Sequential mutation of a nanobody against a DUF3791 domain-containing protein from Adlercreutzia

The target is a DUF3791 domain-containing protein from Adlercreutzia, and the binder is a nanobody; residues are numbered sequentially along each chain as shown.

Target sequence: MGFDEEAVTDEQREACAVVVMRTMLEDWCDDTGAPFDDALDAFASSRTYELLFDFSSRQWAEGPDNLRFVWEQEKKNG

Starting nanobody: QVQLQESGGGLVQPGGSLRLSCAASGRIFSLLAVSWFRQAPGKEREFVATAGVFGGNTFYADSVQGRFTVSRDNAKNTVYLQMNSLKPEDTAVYYCAIGFFGRSEDDYDYWGQGTQVTVSS

Folding the sequences together gives this model.
Amino acid sequence: MGFDEEAVTDEQREACAVVVMRTMLEDWCDDTGAPFDDALDAFASSRTYELLFDFSSRQWAEGPDNLRFVWEQEKKNG
Amino acid sequence: QVQLQESGGGLVQPGGSLRLSCAASGRIFSLLAVSWFRQAPGKEREFVATAGVFGGNTFYADSVQGRFTVSRDNAKNTVYLQMNSLKPEDTAVYYCAIGFFGRSEDDYDYWGQGTQVTVSS
Repeated sequence: MGFDEEAVTDEQREACAVVVMRTMLEDWCDDTGAPFDDALDAFASSRTYELLFDFSSRQWAEGPDNLRFVWEQEKKNG
Repeated sequence: QVQLQESGGGLVQPGGSLRLSCAASGRIFSLLAVSWFRQAPGKEREFVATAGVFGGNTFYADSVQGRFTVSRDNAKNTVYLQMNSLKPEDTAVYYCAIGFFGRSEDDYDYWGQGTQVTVSS
């Protein structure tokens, strides 16, 4: 009851970002057939990865479908 | 494949310092969290410290906050645990682990073999 969203810690933000990333990559791999380690390596080289772990972007709060959309837009522009 | 090798353990007097190293092979070292856990005799393995997934984010168990410092050198694929002001309660086998992030053993997929730290007078 006394929980306040402003009390969210950087550790909690990191944990959320990691869950969002892992979930997105698992779904990506299910859809594409790519091995997970290859998908992780490709994503970790992207600007979308940097955005996810820049907590001021709030990408960690937007969920894995949004993260995937952003990554796919980066690939089209790249 | 990821391989992990801890080193730097030993016998030290209370109040002393040790620096543990965890050398990793494989590209995913710089992509994942690297954490230190420890296990004292008769106890469950417990979280000590994490070098997080991104950059300089670090996280510590309350029992070591202010005394231990974790750092990562991605150019050398190595994580360090600098342990200062050591106490007999810090006596344990110390393990490094790589995984997605968290304080639970289940959050980590790759583990080293451990290095013994003994703090006694």

The structures described here are models, and each stated effect on binding comes from a computed interface score rather than a laboratory measurement.

The first round tested V53D in the nanobody's second binding loop (CDR2). In the starting model, V53 made a hydrogen bond from its backbone to the target's E14, while its side chain lay against the target's Y49 and F53. The mutation was predicted to weaken binding severely, and V53 was kept. The model no longer placed the nanobody on the target with any confidence, so no new contacts can be described for D53. A likely reason is charge: aspartate brings a negative group close to E14, which is itself negative.

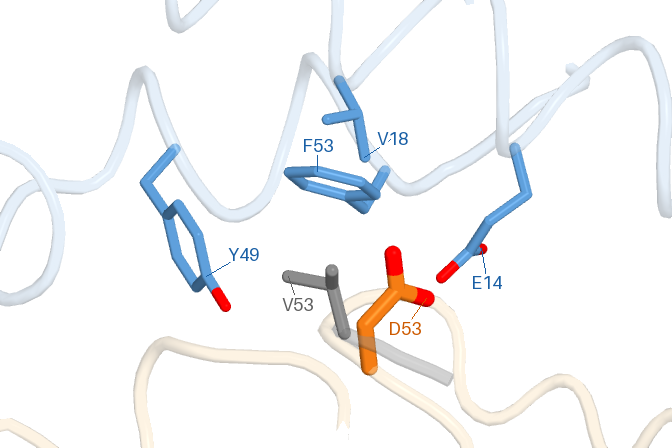
Close-up of V53D on the earlier design's pose, with the old side chain in gray, the new one in orange and target residues E14, V18, Y49 and F53 in blue. Here and below, any dashes link polar atoms that lie close in one sampled model; the text counts only contacts that most of the models share.

The second round turned to the third binding loop (CDR3) with R103Y. R103 formed a salt bridge with the target's E11. Replacing it was predicted to destabilize the complex strongly, and the starting nanobody remained the best design so far. No dependable arrangement of the two proteins emerged with Y103 in place. Tyrosine is neutral at ordinary pH, so it cannot replace the charge pairing with E11, and this probably accounts for much of the predicted loss.

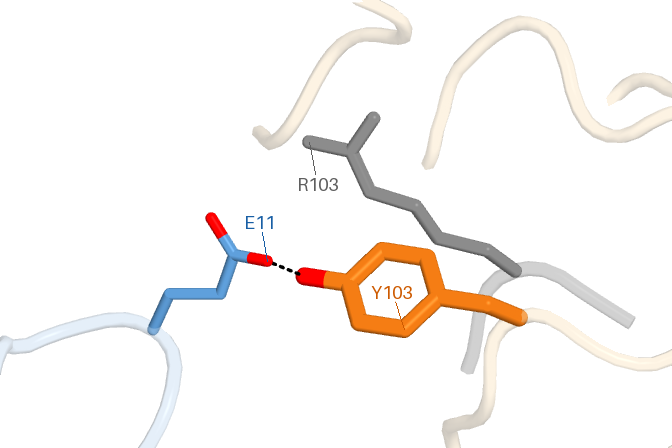
Close-up of R103Y, with target residue E11 drawn.

Two neighbouring CDR3 residues changed together in the third round, F100Y + F101L. On the target, F100 packed against V18, M21, R22 and F36, and F101 against E11, E14, A15 and V18. The pair was predicted to be very harmful and was not carried forward. The modelled interface became too uncertain to read contacts for either new residue. Tyrosine adds a polar hydroxyl in largely nonpolar surroundings, and leucine lacks an aromatic ring; either change, or both, could be responsible, and this round cannot separate them.

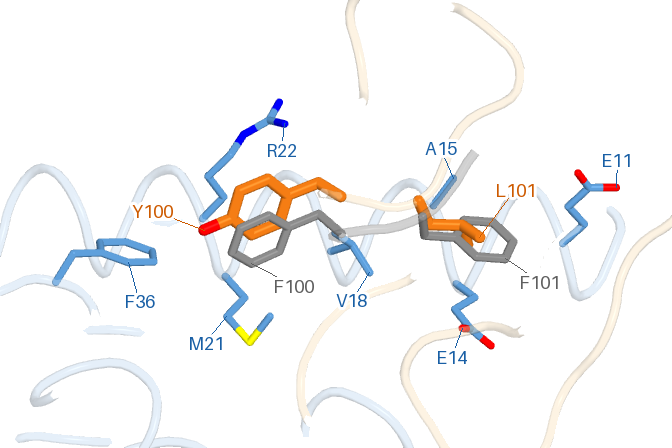
Close-up of F100Y + F101L, with target residues E11, E14, A15, V18, M21, R22 and F36 drawn.

The fourth round changed position 100 alone, with F100L. The phenylalanine it replaced still touched V18, M21, R22 and F36. F100L was predicted to weaken binding, a clear loss but not a collapse, and F100 stayed. This time the model was readable: L100 kept R22 and F36 but lost V18 and M21. Elsewhere, the binder's I28 came to rest on the target's D37, while V53 lost its packing on Y49 and F53. Leucine offers less surface than phenylalanine, which may explain the thinner contact around position 100.

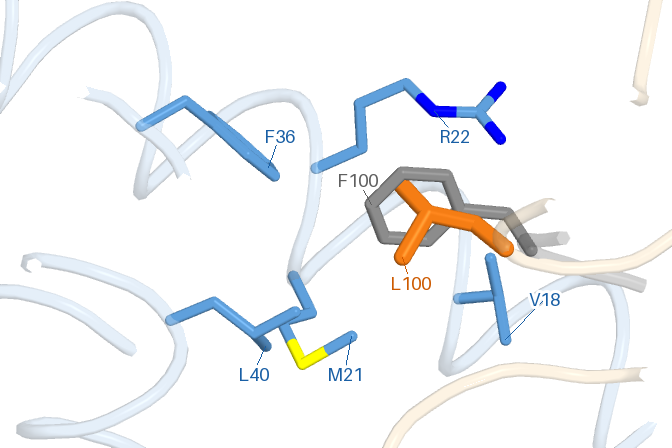
Close-up of F100L, with target residues V18, M21, R22, F36 and L40 drawn.

Position 100 was changed again in the fifth round, to tryptophan. F100W began from the same phenylalanine, set among V18, M21, R22 and F36. It was predicted to strengthen binding, and W100 was carried forward into the best design so far. The new side chain kept all the contacts of the old one and added the target's L40. The likely benefit is size: tryptophan is also aromatic and mostly nonpolar, but it covers more surface.

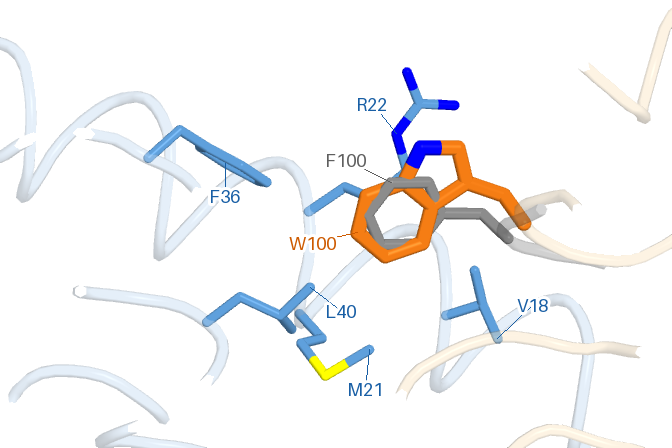
Close-up of F100W, with target residues V18, M21, R22, F36 and L40 drawn.

The sixth round combined R27H + W100L, one mutation in the first binding loop (CDR1) and one in CDR3. R27 was now modelled in salt bridges with the target's D38 and D41, and W100 covered V18, M21, R22, F36 and L40. Together the mutations were predicted to destabilize the complex severely, so both original residues were retained. Neither H27 nor L100 could be assigned trustworthy contacts. Histidine usually carries less positive charge than arginine, and leucine is much smaller than tryptophan, but the pair does not show which loss mattered more.

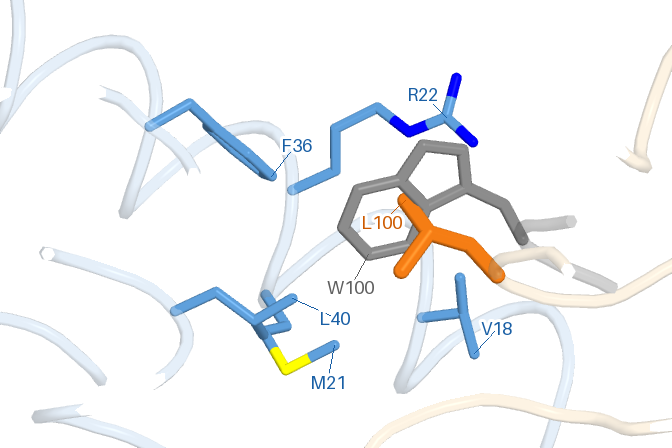
Close-up of W100L, with target residues V18, M21, R22, F36 and L40 drawn.

In the seventh round, R27E reversed the charge at the CDR1 position that paired with D38 and D41. Binding was predicted to weaken drastically, and R27 was kept. With glutamate there, the model gave no convincing placement of the nanobody. Repulsion is the plausible cause, since the mutation sets a negative side chain against two negative target residues.

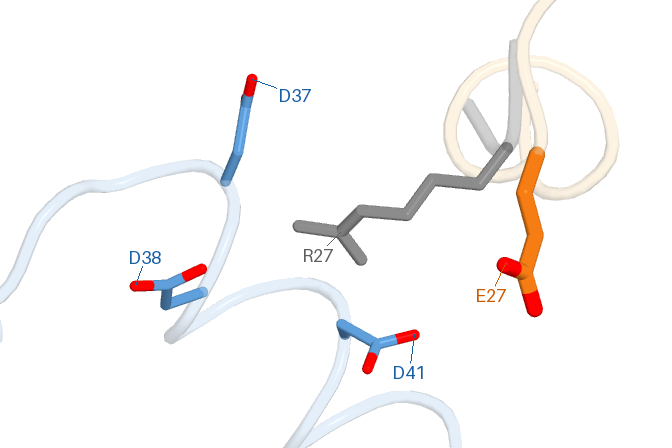
Close-up of R27E on the earlier design's pose, with target residues D37, D38 and D41 drawn.

The eighth round tested W100Y, exchanging one aromatic residue for another. W100 was in contact with V18, M21, R22, F36 and L40. The mutation was predicted to be very harmful, and tryptophan stayed in the best design so far. The pose with Y100 was too unsure to show what the new ring touched. Tyrosine's hydroxyl may be poorly suited to this mainly nonpolar patch; the pair containing F100Y had also fared badly, which agrees with that reading without proving it.

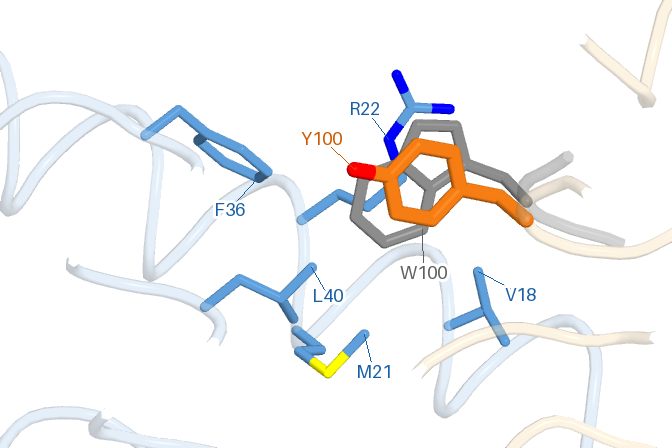
Close-up of W100Y, with target residues V18, M21, R22, F36 and L40 drawn.

F59H, in CDR2, was the mutation of the ninth round. F59 packed against three acidic target residues, D10, E11 and E14. The change was predicted to weaken binding greatly, and F59 remained. No reliable interface was modelled around H59. A histidine might seem attractive beside so many acids, but its ring is smaller and more polar than phenylalanine's, so it probably packs less well against the nonpolar parts of those side chains.

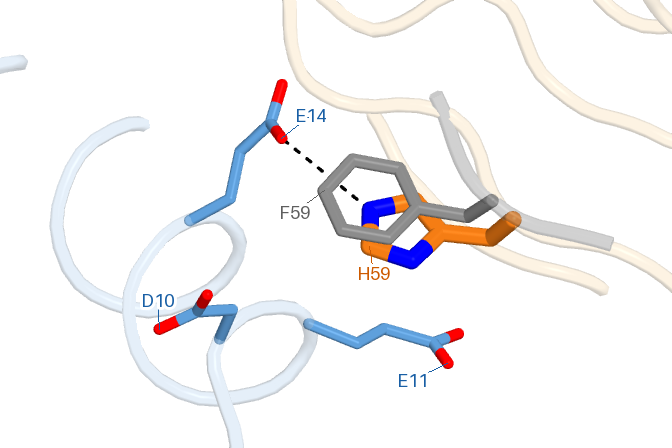
Close-up of F59H, with target residues D10, E11 and E14 drawn.

The tenth round tried R27H by itself, again replacing the arginine that paired with D38 and D41. It was predicted to be harmless, leaving binding about the same, and since it brought no gain, R27 was retained. H27 made a hydrogen bond to D41 in place of the salt bridges, and the binder's N57 gained contact with the target's F55. Histidine can still offer a polar partner to an acid, which may be why the exchange was tolerated. The result also shifts suspicion for the failed R27H + W100L pair towards W100L, although that mutation was not tested alone.

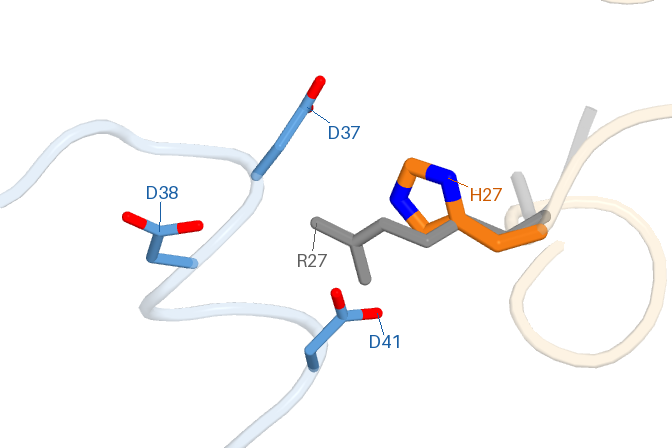
Close-up of R27H, with target residues D37, D38 and D41 drawn.

The eleventh round joined I28L in CDR1 with N57R in CDR2. I28 only grazed the target's D37, and N57 made a hydrogen bond to E14. The combination was predicted to strengthen binding, and both mutations were carried forward. L28 now rested more fully on D37. R57 formed a salt bridge with E14, reached the backbone of F53 with a hydrogen bond from its side chain, and lay against F55. The opposite charges of R57 and E14 offer a plausible source of the gain, but this round alone cannot divide the credit between the two mutations.

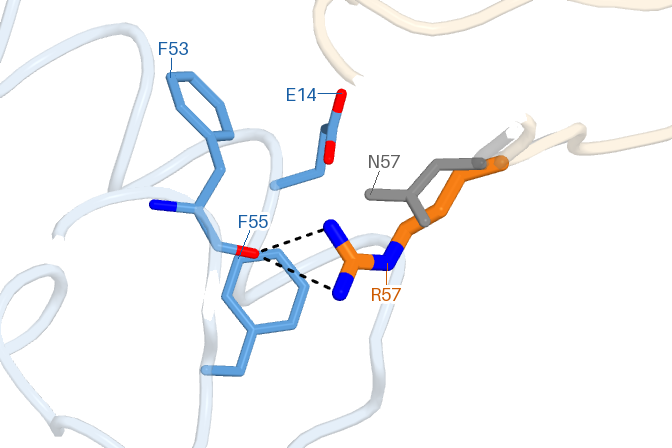
Close-up of N57R, with target residues E14, F53 and F55 drawn.

Position 57 was revisited in the twelfth round with R57E. The arginine being replaced held the salt bridge with E14, the hydrogen bond to the backbone of F53 and the packing on F55. The mutation was predicted to destabilize the complex severely, and R57 stayed. The model lost confidence in how the proteins fit together, leaving no contacts to assign to E57. Placing a glutamate near E14 sets like charges against each other, the probable reason for the loss.

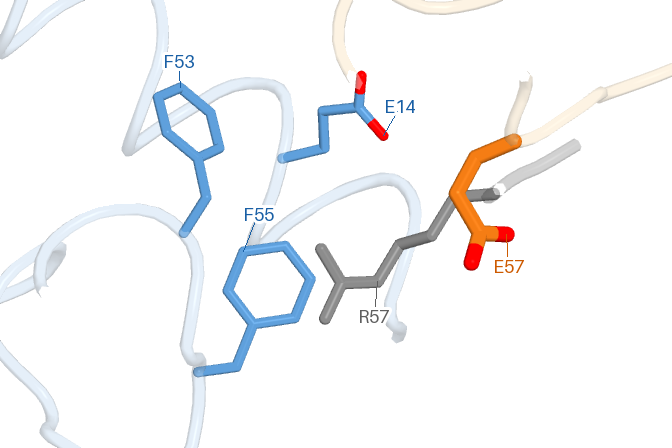
Close-up of R57E, with target residues E14, F53 and F55 drawn.

The thirteenth round, R57N, put the original asparagine back while leaving L28 in place. It again removed the arginine's contacts with E14, F53 and F55. Binding was predicted to weaken, though far less than with glutamate, and R57 was kept. N57 recovered only its hydrogen bond to E14. Asparagine is shorter and uncharged, so it probably cannot hold E14 as strongly. This comparison isolates a predicted benefit of arginine at position 57; the separate contribution of I28L remains unknown.

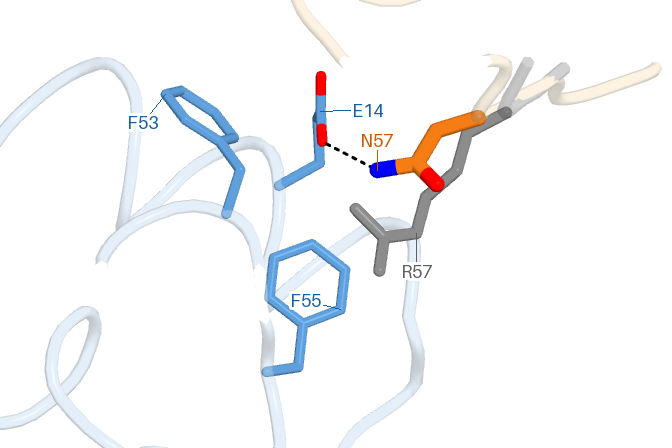
Close-up of R57N, with target residues E14, F53 and F55 drawn.

The fourteenth round removed a large side chain from CDR2 with F54G. F54 packed against the target's Y49, E50 and F53. The mutation was predicted to be helpful, and G54 joined the best design so far. The packing was gone, but the backbone of G54 made a hydrogen bond to E14, and L28 in CDR1 gained contact with the target's L40. These contacts do not fully explain the improvement. One possibility is that glycine, being small and flexible, lets the loop settle closer to the target.

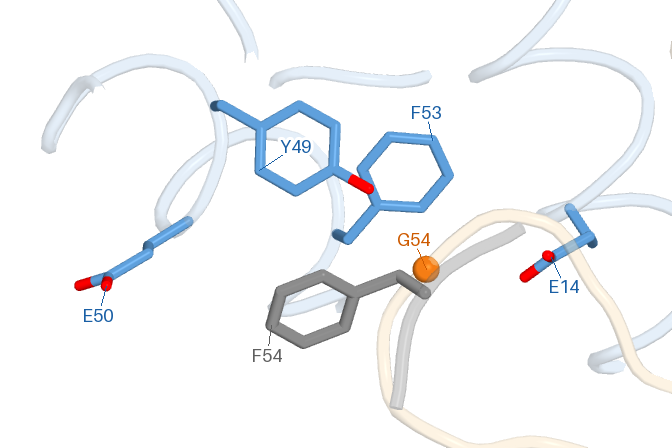
Close-up of F54G, with target residues E14, Y49, E50 and F53 drawn.

The fifteenth round returned to CDR3 with W100V. In the current model, W100 packed against V18, R22 and F36. Valine there was predicted to weaken binding severely, and W100 was retained. V100 touched only V18, losing both R22 and F36. Valine is nonpolar, so the more likely problem is its size: it is too small to cover the area that tryptophan covered.

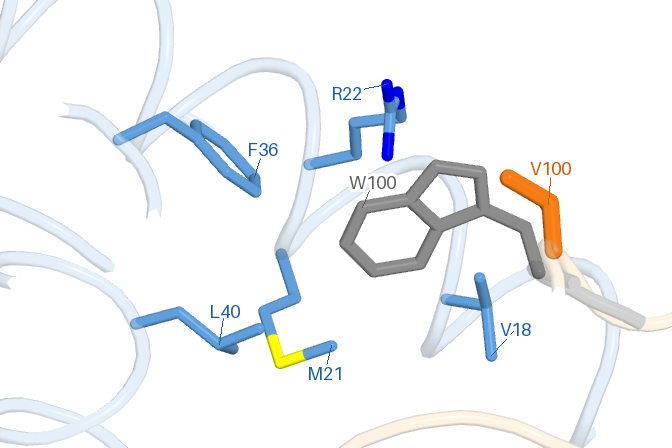
Close-up of W100V, with target residues V18, M21, R22, F36 and L40 drawn.

Next, in the sixteenth round, came F101R, also in CDR3. F101 was packed against E11, E14 and A15. The mutation was predicted to be very harmful, and F101 stayed. No settled pose was found for the arginine version. The nearby acids might appear to invite a positive charge, yet a flexible, charged chain probably cannot replace the packing of a compact aromatic ring.

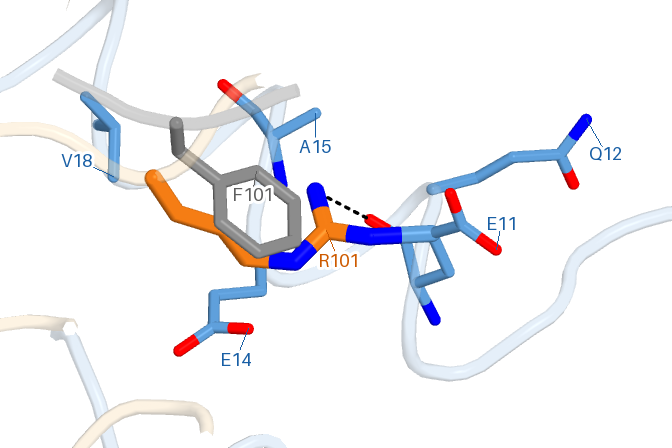
Close-up of F101R, with target residues E11, Q12, E14, A15 and V18 drawn.

The seventeenth round tested L31K in CDR1. L31 packed against the target's L40 and A44. The lysine was predicted to weaken binding, and L31 was kept. K31 held on to A44 but lost L40. Other parts of the binder gained contacts: R27 formed a salt bridge with D41, V53 packed on Y49, and F101 on V18. These evidently did not compensate in the prediction, perhaps because a charged lysine is a poor match for nonpolar L40 and A44.

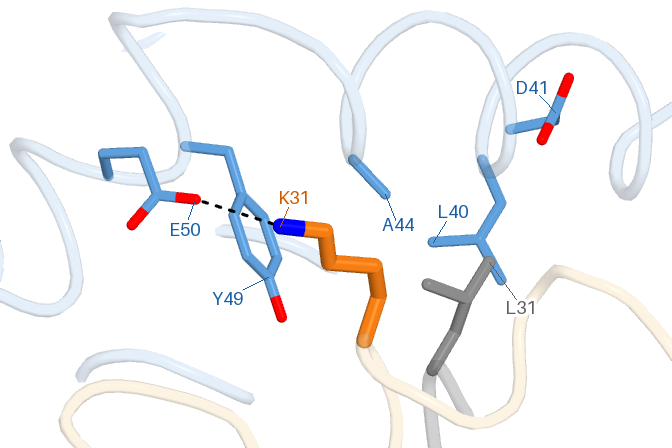
Close-up of L31K, with target residues L40, D41, A44, Y49 and E50 drawn.

The best design overall therefore carried F100W + I28L + N57R + F54G. It was predicted to bind far more strongly than the starting nanobody, although confidence in its modelled interface was only moderate.

Final nanobody: QVQLQESGGGLVQPGGSLRLSCAASGRLFSLLAVSWFRQAPGKEREFVATAGVGGGRTFYADSVQGRFTVSRDNAKNTVYLQMNSLKPEDTAVYYCAIGWFGRSEDDYDYWGQGTQVTVSS

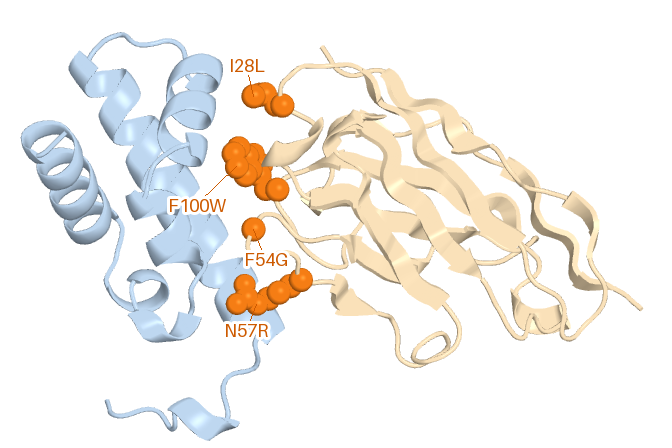
The whole final complex, with the target in pale blue, the binder in pale orange and the side chains that differ from the start as orange spheres.

Taken together, the predictions favor a binder that matches two features of this target: acidic residues, and the nonpolar patches between them. In CDR3, position 100 favors a large, mostly nonpolar aromatic side chain over V18, R22 and F36. Tryptophan was predicted to be better than phenylalanine, while leucine, valine and tyrosine all fell short. Position 101 favors phenylalanine against E11, E14 and A15; arginine was predicted to fail there, and leucine was tried only alongside F100Y, so its own effect is unknown. R103 suits E11, and losing its charge to tyrosine was costly in the model.

In CDR2, position 57 favors arginine, which can pair with E14; asparagine was weaker and glutamate far worse. F59 packs on D10, E11 and E14 in a way histidine did not match. Position 53 sits near E14 and F53, where valine was favored over aspartate, and position 54 did better with glycine than with a bulky phenylalanine. In CDR1, position 27 needs a partner for the acids D38 and D41: arginine and histidine scored alike, but glutamate did not work. Position 31 favors nonpolar leucine beside L40 and A44. Leucine at position 28 is compatible with the best design, but its benefit was never isolated.

The clearest thing to avoid is added negative charge, which was predicted to be very harmful at each of the three positions where it was tried: 27, 53 and 57. Positive charge is no universal remedy, however. It was favored where it paired with an acid, at positions 27, 57 and 103, but not where it displaced nonpolar packing, at positions 31 and 101.